# Side-chain swaps in a nanobody against a bacterial molybdenum cofactor carrier

Target, bacterial molybdenum cofactor carrier: MPTIERIRSGGQTGADRGALDAARDAGIPITGWCPRGGWAEDAPDPPGVRAAYPELTETDTDDPADRTIRNVRDADATLIVVPAEAWHSPGTDLTRQAALRLGRPVLTLADDDLAPVTAWLETVGCRELNVAGPRESQAPGIHARTREVVRRLLRE

Starting nanobody, numbered sequentially along the chain: EVQLVESGGGTVQPGGSLRLSCEVSGTSVVTYFEGWDRQAPGKQRELVATITSDDYTRYADSVKGRFAISRDKDKNTVYLEMNNLKPEDTAVYYCDVFYLFYRDGSTAFSWGQGTQVTVSS

Computed backbone of the complex, before any changes:
Amino acid sequence: MPTIERIRSGGQTGADRGALDAARDAGIPITGWCPRGGWAEDAPDPPGVRAAYPELTETDTDDPADRTIRNVRDADATLIVVPAEAWHSPGTDLTRQAALRLGRPVLTLADDDLAPVTAWLETVGCRELNVAGPRESQAPGIHARTREVVRRLLRE
Amino acid sequence: EVQLVESGGGTVQPGGSLRLSCEVSGTSVVTYFEGWDRQAPGKQRELVATITSDDYTRYADSVKGRFAISRDKDKNTVYLEMNNLKPEDTAVYYCDVFYLFYRDGSTAFSWGQGTQVTVSS
């Protein structure tokens, strides 16, 4: 198994939060950029997500895209967890484009087969993994799914 | 719709310098990445330099240390300073931008028409 030492995300509901929760369950440090005020759809008022996830650092803008770009930039690799292979959103498009333009490894996981993910993490030599994907409101159940994916990656 | 207009190209001798400019116009967008690609005859288009909304920069290995990307947010203009130019730098240079429309939150990636840079003895 790759030696993931830190999990990074933007703190939003859904995939972001699932990854942070899995890291905590496993005793793995977390980090990440979040919007000014810690905004997330379930935590709209400052300190937002930082009330429960003080490890996150706010950007100086309200725009979640800036934290998304910074999280891709600052990680060794980015895993995007989505509910289906053809799933598409402005947020996941931004994450993929950020990875491509910044020369960072990126992989999208749309199924339950983690073998390609594990192999990819080993090839990259990933120690700090950024995890991204839809908000819970966009893809109900993605939080639990991402939490399980990351739990398995961190044990294996 | 976003419009991109490149300028500043030309012919220079090896070792020379040029400064490319790209004016980005259009209302109701947020730009996230701005950059420069190039395409030499018979070759695939390649990334030269990119700059993020928080001013992080990245360069192709072939131009690192010789080229510098910057921008003036007040003028919505992206620059590429090209120093110590080599014949291998001969190409059409394209300004590019990744942006989001305020109107509906959709994203797009656009390029300009390009400006020719020729480095020859």

All structures and outcomes here were predicted by computer, not measured in experiments.

1. The first step made two nanobody swaps, Y to F at position 32 (CDR1) and Y to V at position 56 (CDR2). Y32 had rested against target A65, I69 and L94, and Y56 against target R73 and L102. Predicted affinity fell sharply, and the starting design was retained. No reliable pose emerged, and this step alone could not separate the swaps.

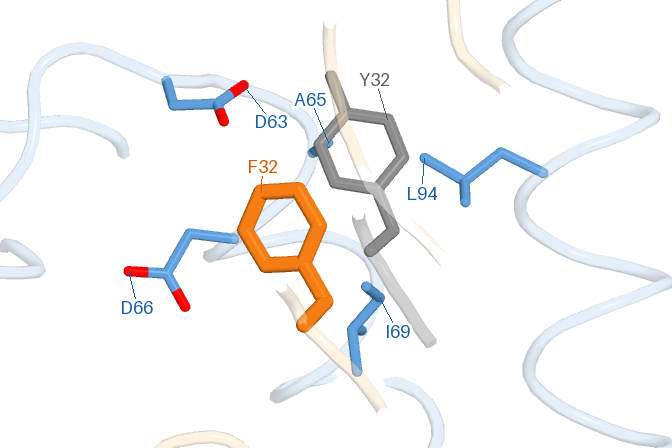
Y to F at position 32, with the old side chain gray, the new one orange, and target D63, A65, D66, I69 and L94 blue. In every panel, a dashed line is a polar contact in that particular model; a bond that most other predictions lack is treated as absent in the text.

2. In CDR1, the swap was V to K at position 30, where valine had only grazed target D63. The modelled interaction got stronger, making this the best design so far. K30 formed salt bridges with target D63 and D66, while binder T107 lost contact with target P90. A long, positive side chain probably suited this acidic patch better than a short, nonpolar one.

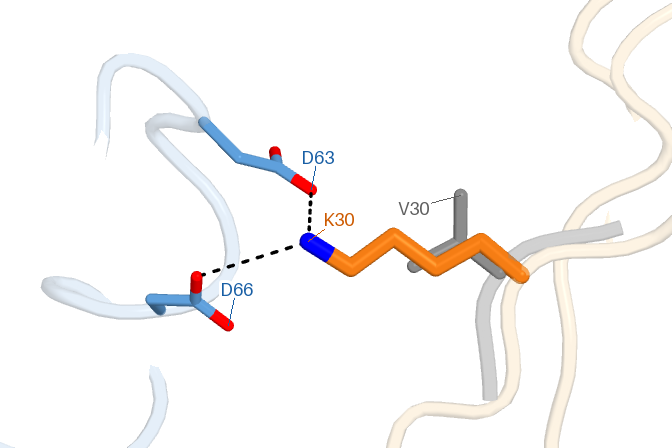
V to K at position 30, beside target D63 and D66.

3. This step paired K to G at position 30 with T to S at position 50 (CDR2). K30 had bridged to target D63 and D66, and T50 had brushed target R101. The pair was expected to reduce affinity greatly and was dropped. The complex could not be placed with confidence. Losing the lysine's charge was a plausible cause, although the serine may have contributed.

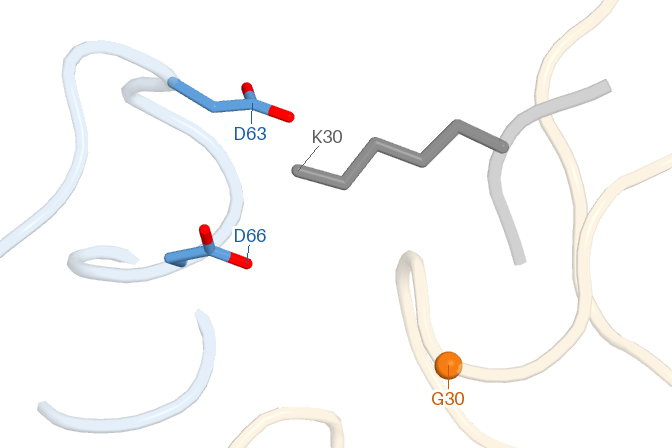
K to G at position 30, laid onto the earlier pose near target D63 and D66.

4. Y to V at position 56 was tried alone, replacing the ring that lay against target R73 and L102. Relative to the best design so far, the modelled interaction became much weaker, and the tyrosine stayed. There was no dependable pose. Valine was probably too short to cover both the arginine and the leucine, which could also account for step 1.

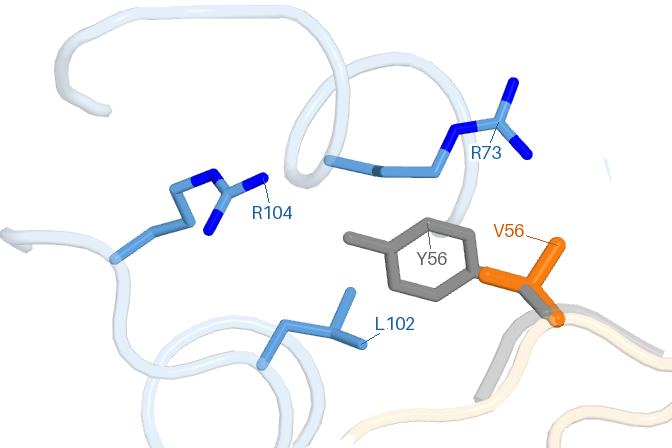
Y to V at position 56, laid onto the earlier pose near target R73, L102 and R104.

5. Y to F at position 32 came with G to D at position 105 (CDR3). Y32 had hydrogen-bonded to target D63 and contacted A65, I69 and L94; G105 had skimmed target P90. Predicted affinity rose, and both swaps were carried forward. F32 kept target A65 and L94, while D105 still only skimmed P90. Binder L100 and T107 settled against target P90, and binder F98 reached target D93, although binder K30 lost target D66 and binder F33 lost target R101. Closer CDR3 packing may have helped, but neither swap could be credited alone.

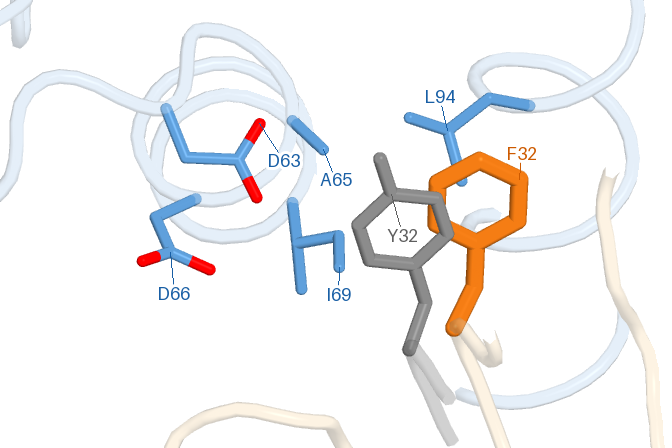
Y to F at position 32, among target D63, A65, D66, I69 and L94.

6. The next swap was F to L at position 98, a CDR3 residue that had lain against target D93, L94 and Q97. A steep fall in predicted affinity followed, so F98 remained. No trustworthy pose was found. Leucine is also hydrophobic, which suggested that this stretch of target helix needed the ring's size or flat shape.

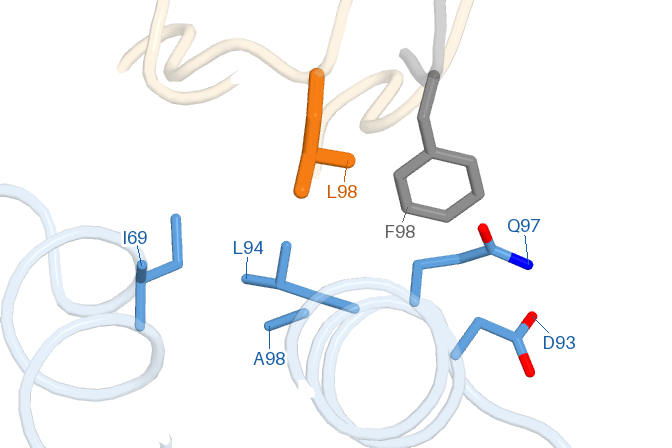
F to L at position 98, near target D93, L94, Q97 and A98.

7. Y to V at position 56 was combined with Y to L at position 102 (CDR3). Binder Y56 had contacted target R73 and L102, whereas binder Y102 had no lasting contact. The modelled interaction weakened greatly, and neither swap was kept. V56 retained target R73 but lost L102, consistent with insufficient reach. Binder L102 made no stable contact, and framework D37 lost its salt bridge to target R101.

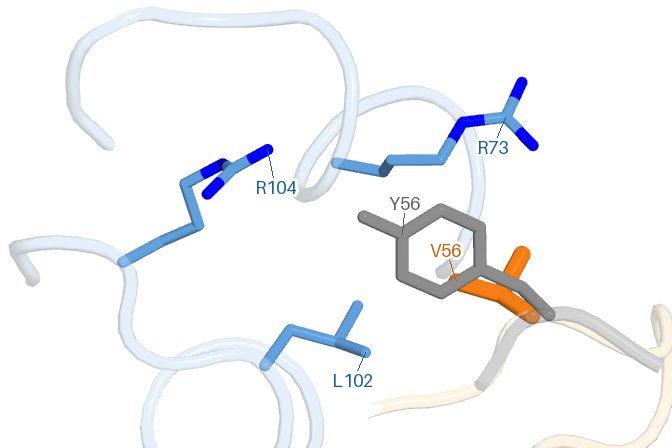
Y to V at position 56, beside target R73, L102 and R104.

8. Here E to T at position 34 (CDR1) accompanied Y to V at position 56. E34 had no regular target partner, while Y56 had spanned target R73 and L102. Predicted affinity dropped far below that of the best design so far, which stood. The pose was unresolved. Removing Y56 was probably enough to explain this, leaving the threonine's effect unknown.

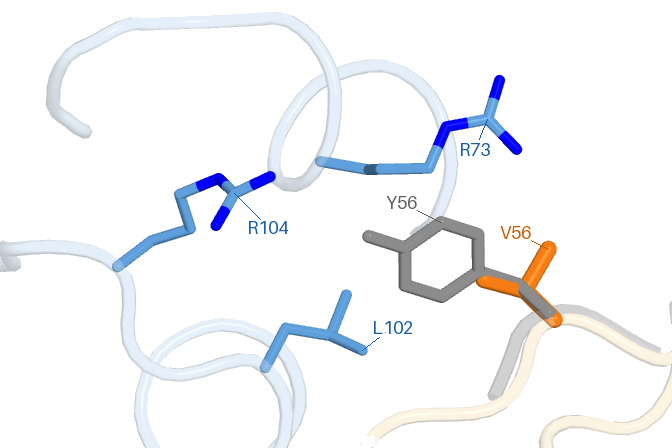
Y to V at position 56, overlaid on the earlier pose with target R73, L102 and R104.

9. Two CDR3 swaps were made, D to L at position 96 and F to K at position 98. D96 had formed a salt bridge with target R101, and F98 had covered target D93, L94 and Q97. The combination was expected to reduce affinity severely and was discarded. No convincing pose emerged. Losing either the charge pair or the ring could have been responsible.

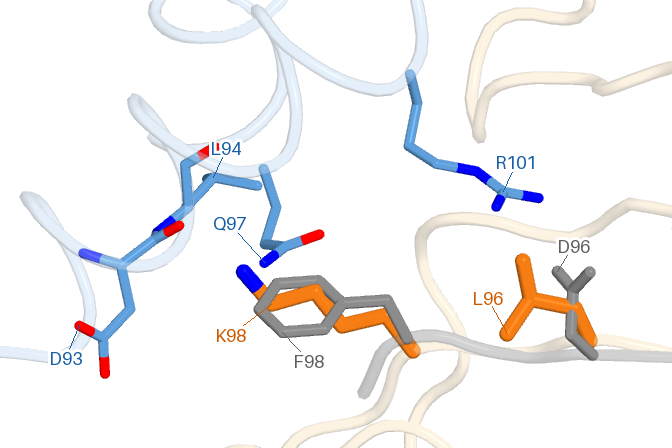
D to L at position 96 and F to K at position 98, laid onto the earlier pose near target D93, L94, Q97 and R101.

10. In CDR2, D to G at position 55 joined Y to V at position 56. D55 had no persistent contact, and Y56 had touched target R73 and L102. The modelled interaction got far weaker, so both were set aside. G55 stayed clear of the target, and V56 reached only R73. Target R101 gained a hydrogen bond from binder T50 but lost its bridge to binder D37. The missing ring was again the likeliest cause.

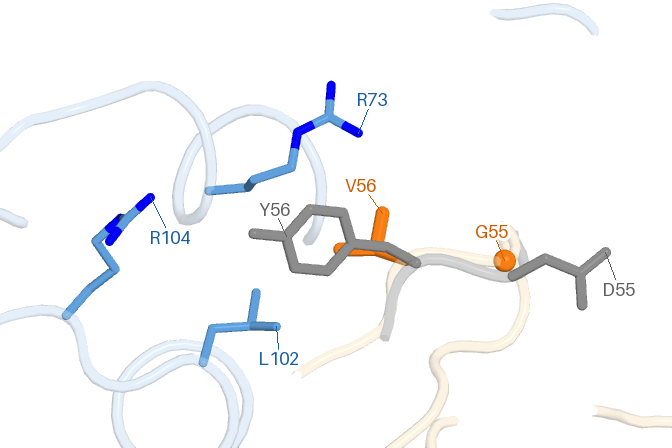
D to G at position 55 and Y to V at position 56, with target R73, L102 and R104.

11. The swap was D to E at position 54 (CDR2), where aspartate had made salt bridges with target R70 and R73. Predicted affinity fell a long way, and D54 was retained. E54 lost those bridges and sat against the similarly charged target D66, which lost its hydrogen bond from binder S53. Binder F33 regained target R101. The extra methylene apparently moved the negative charge from attraction into repulsion.

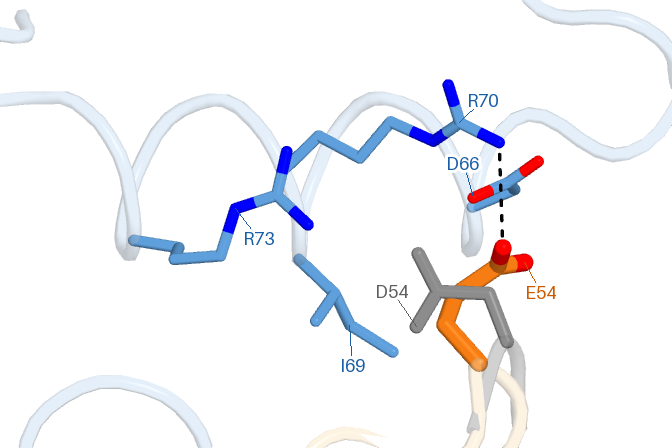
D to E at position 54, among target D66, I69, R70 and R73.

12. This step made F to D at position 101 and S to T at position 106, both in CDR3. Neither original residue had touched the target consistently. The pair was expected to enhance affinity and became part of the best design so far. The new residues also lacked steady contacts, while binder F33 shifted from target I69 and L94 toward R101. The contacts did not explain the gain.

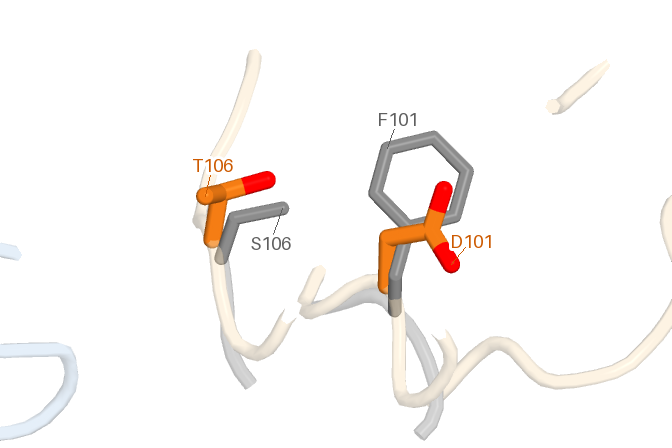
F to D at position 101 and S to T at position 106, with no target residue close enough to draw.

13. F to I at position 109 replaced a CDR3 ring that had leaned on target Q97 and R101. Predicted affinity was essentially unchanged, and F109 was kept. I109 only grazed Q97, and binder D37 lost its bridge to target R101. However, binder L47 met that arginine and binder F33 regained target I69 and L94, which may have compensated.

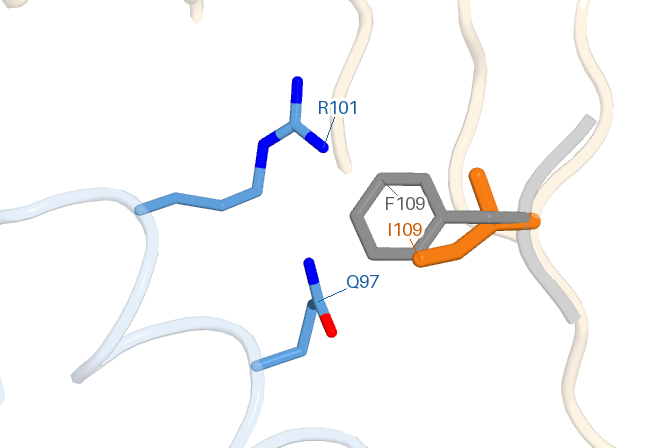
F to I at position 109, beside target Q97 and R101.

14. F to I at position 33 (CDR1) was paired with L to K at position 100 (CDR3). F33 had contacted target Q97, A98 and R101, and binder L100 had touched target P90. The modelled interaction got weaker, and neither swap was adopted. I33 traded target Q97 for I69. K100 left P90 to bridge with target D63, while binder K30 switched from D63 to D66. Binder F32 lost target L94, and binder R58 lost its hydrogen bond to the backbone of target R101. These losses may have outweighed the new contacts, though neither swap was isolated.

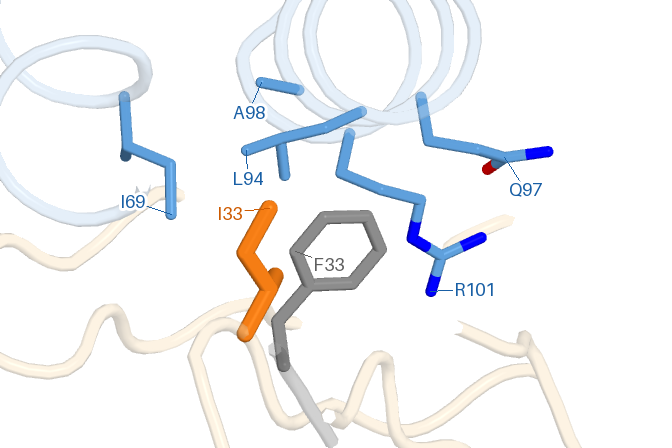
F to I at position 33, near target I69, L94, Q97, A98 and R101.

15. S to D at position 53 (CDR2) came with F to R at position 109. S53 had hydrogen-bonded to target D66, and F109 had rested on target Q97 and R101. Predicted affinity fell heavily, and both swaps were dropped. D53 made no lasting contact, binder D54 ended up near target D66, and binder T52 lost target I69. R109 sat close to target R101. Repulsion between like charges at either site probably contributed.

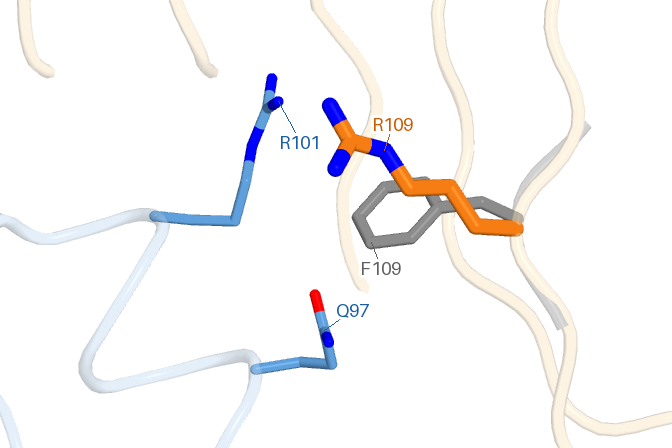
F to R at position 109, beside target Q97 and R101.

The best design overall came from step 12 and carried K30, F32, D101, D105 and T106. Its predicted affinity was far above that of the starting design, and its interface was modelled with moderate confidence.

Final nanobody: EVQLVESGGGTVQPGGSLRLSCEVSGTSVKTFFEGWDRQAPGKQRELVATITSDDYTRYADSVKGRFAISRDKDKNTVYLEMNNLKPEDTAVYYCDVFYLDYRDDTTAFSWGQGTQVTVSS

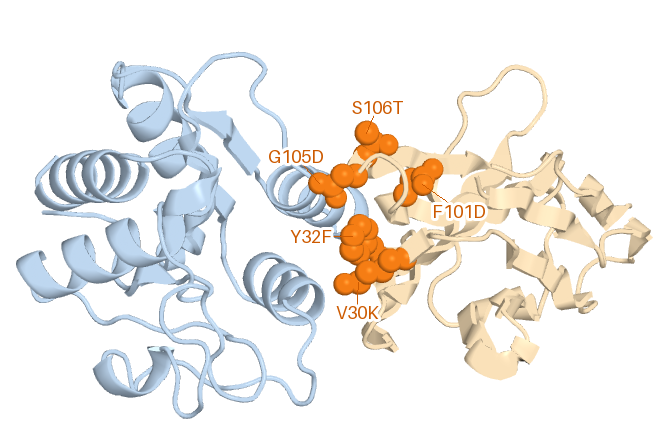
The final complex, with the target pale blue, the nanobody pale orange and the side chains that differ from the start as orange spheres.

Against this largely helical site, the predictions favored aromatic packing surrounded by well-placed charges. The clearest needs were binder Y56 against target R73 and L102, and binder F98 against target D93, L94 and Q97. Binder F32 and F33 added packing across target A65, L94, Q97, A98 and R101, while binder L100 and T107 covered target P90. Binder position 109 tolerated either phenylalanine or isoleucine.

Among polar residues, the predictions favored lysine at binder position 30 for target D63, and the short aspartate at binder position 54 for target R70. The final design also used binder S53 to hydrogen-bond with target D66, and binder D37 and D96 to pair with target R101, although their individual contributions were not isolated. The predictions argued against replacing the rings at binder positions 56 and 98 with smaller aliphatic side chains, moving negative charge toward target D66 and, less certainly, putting positive charge beside target R101.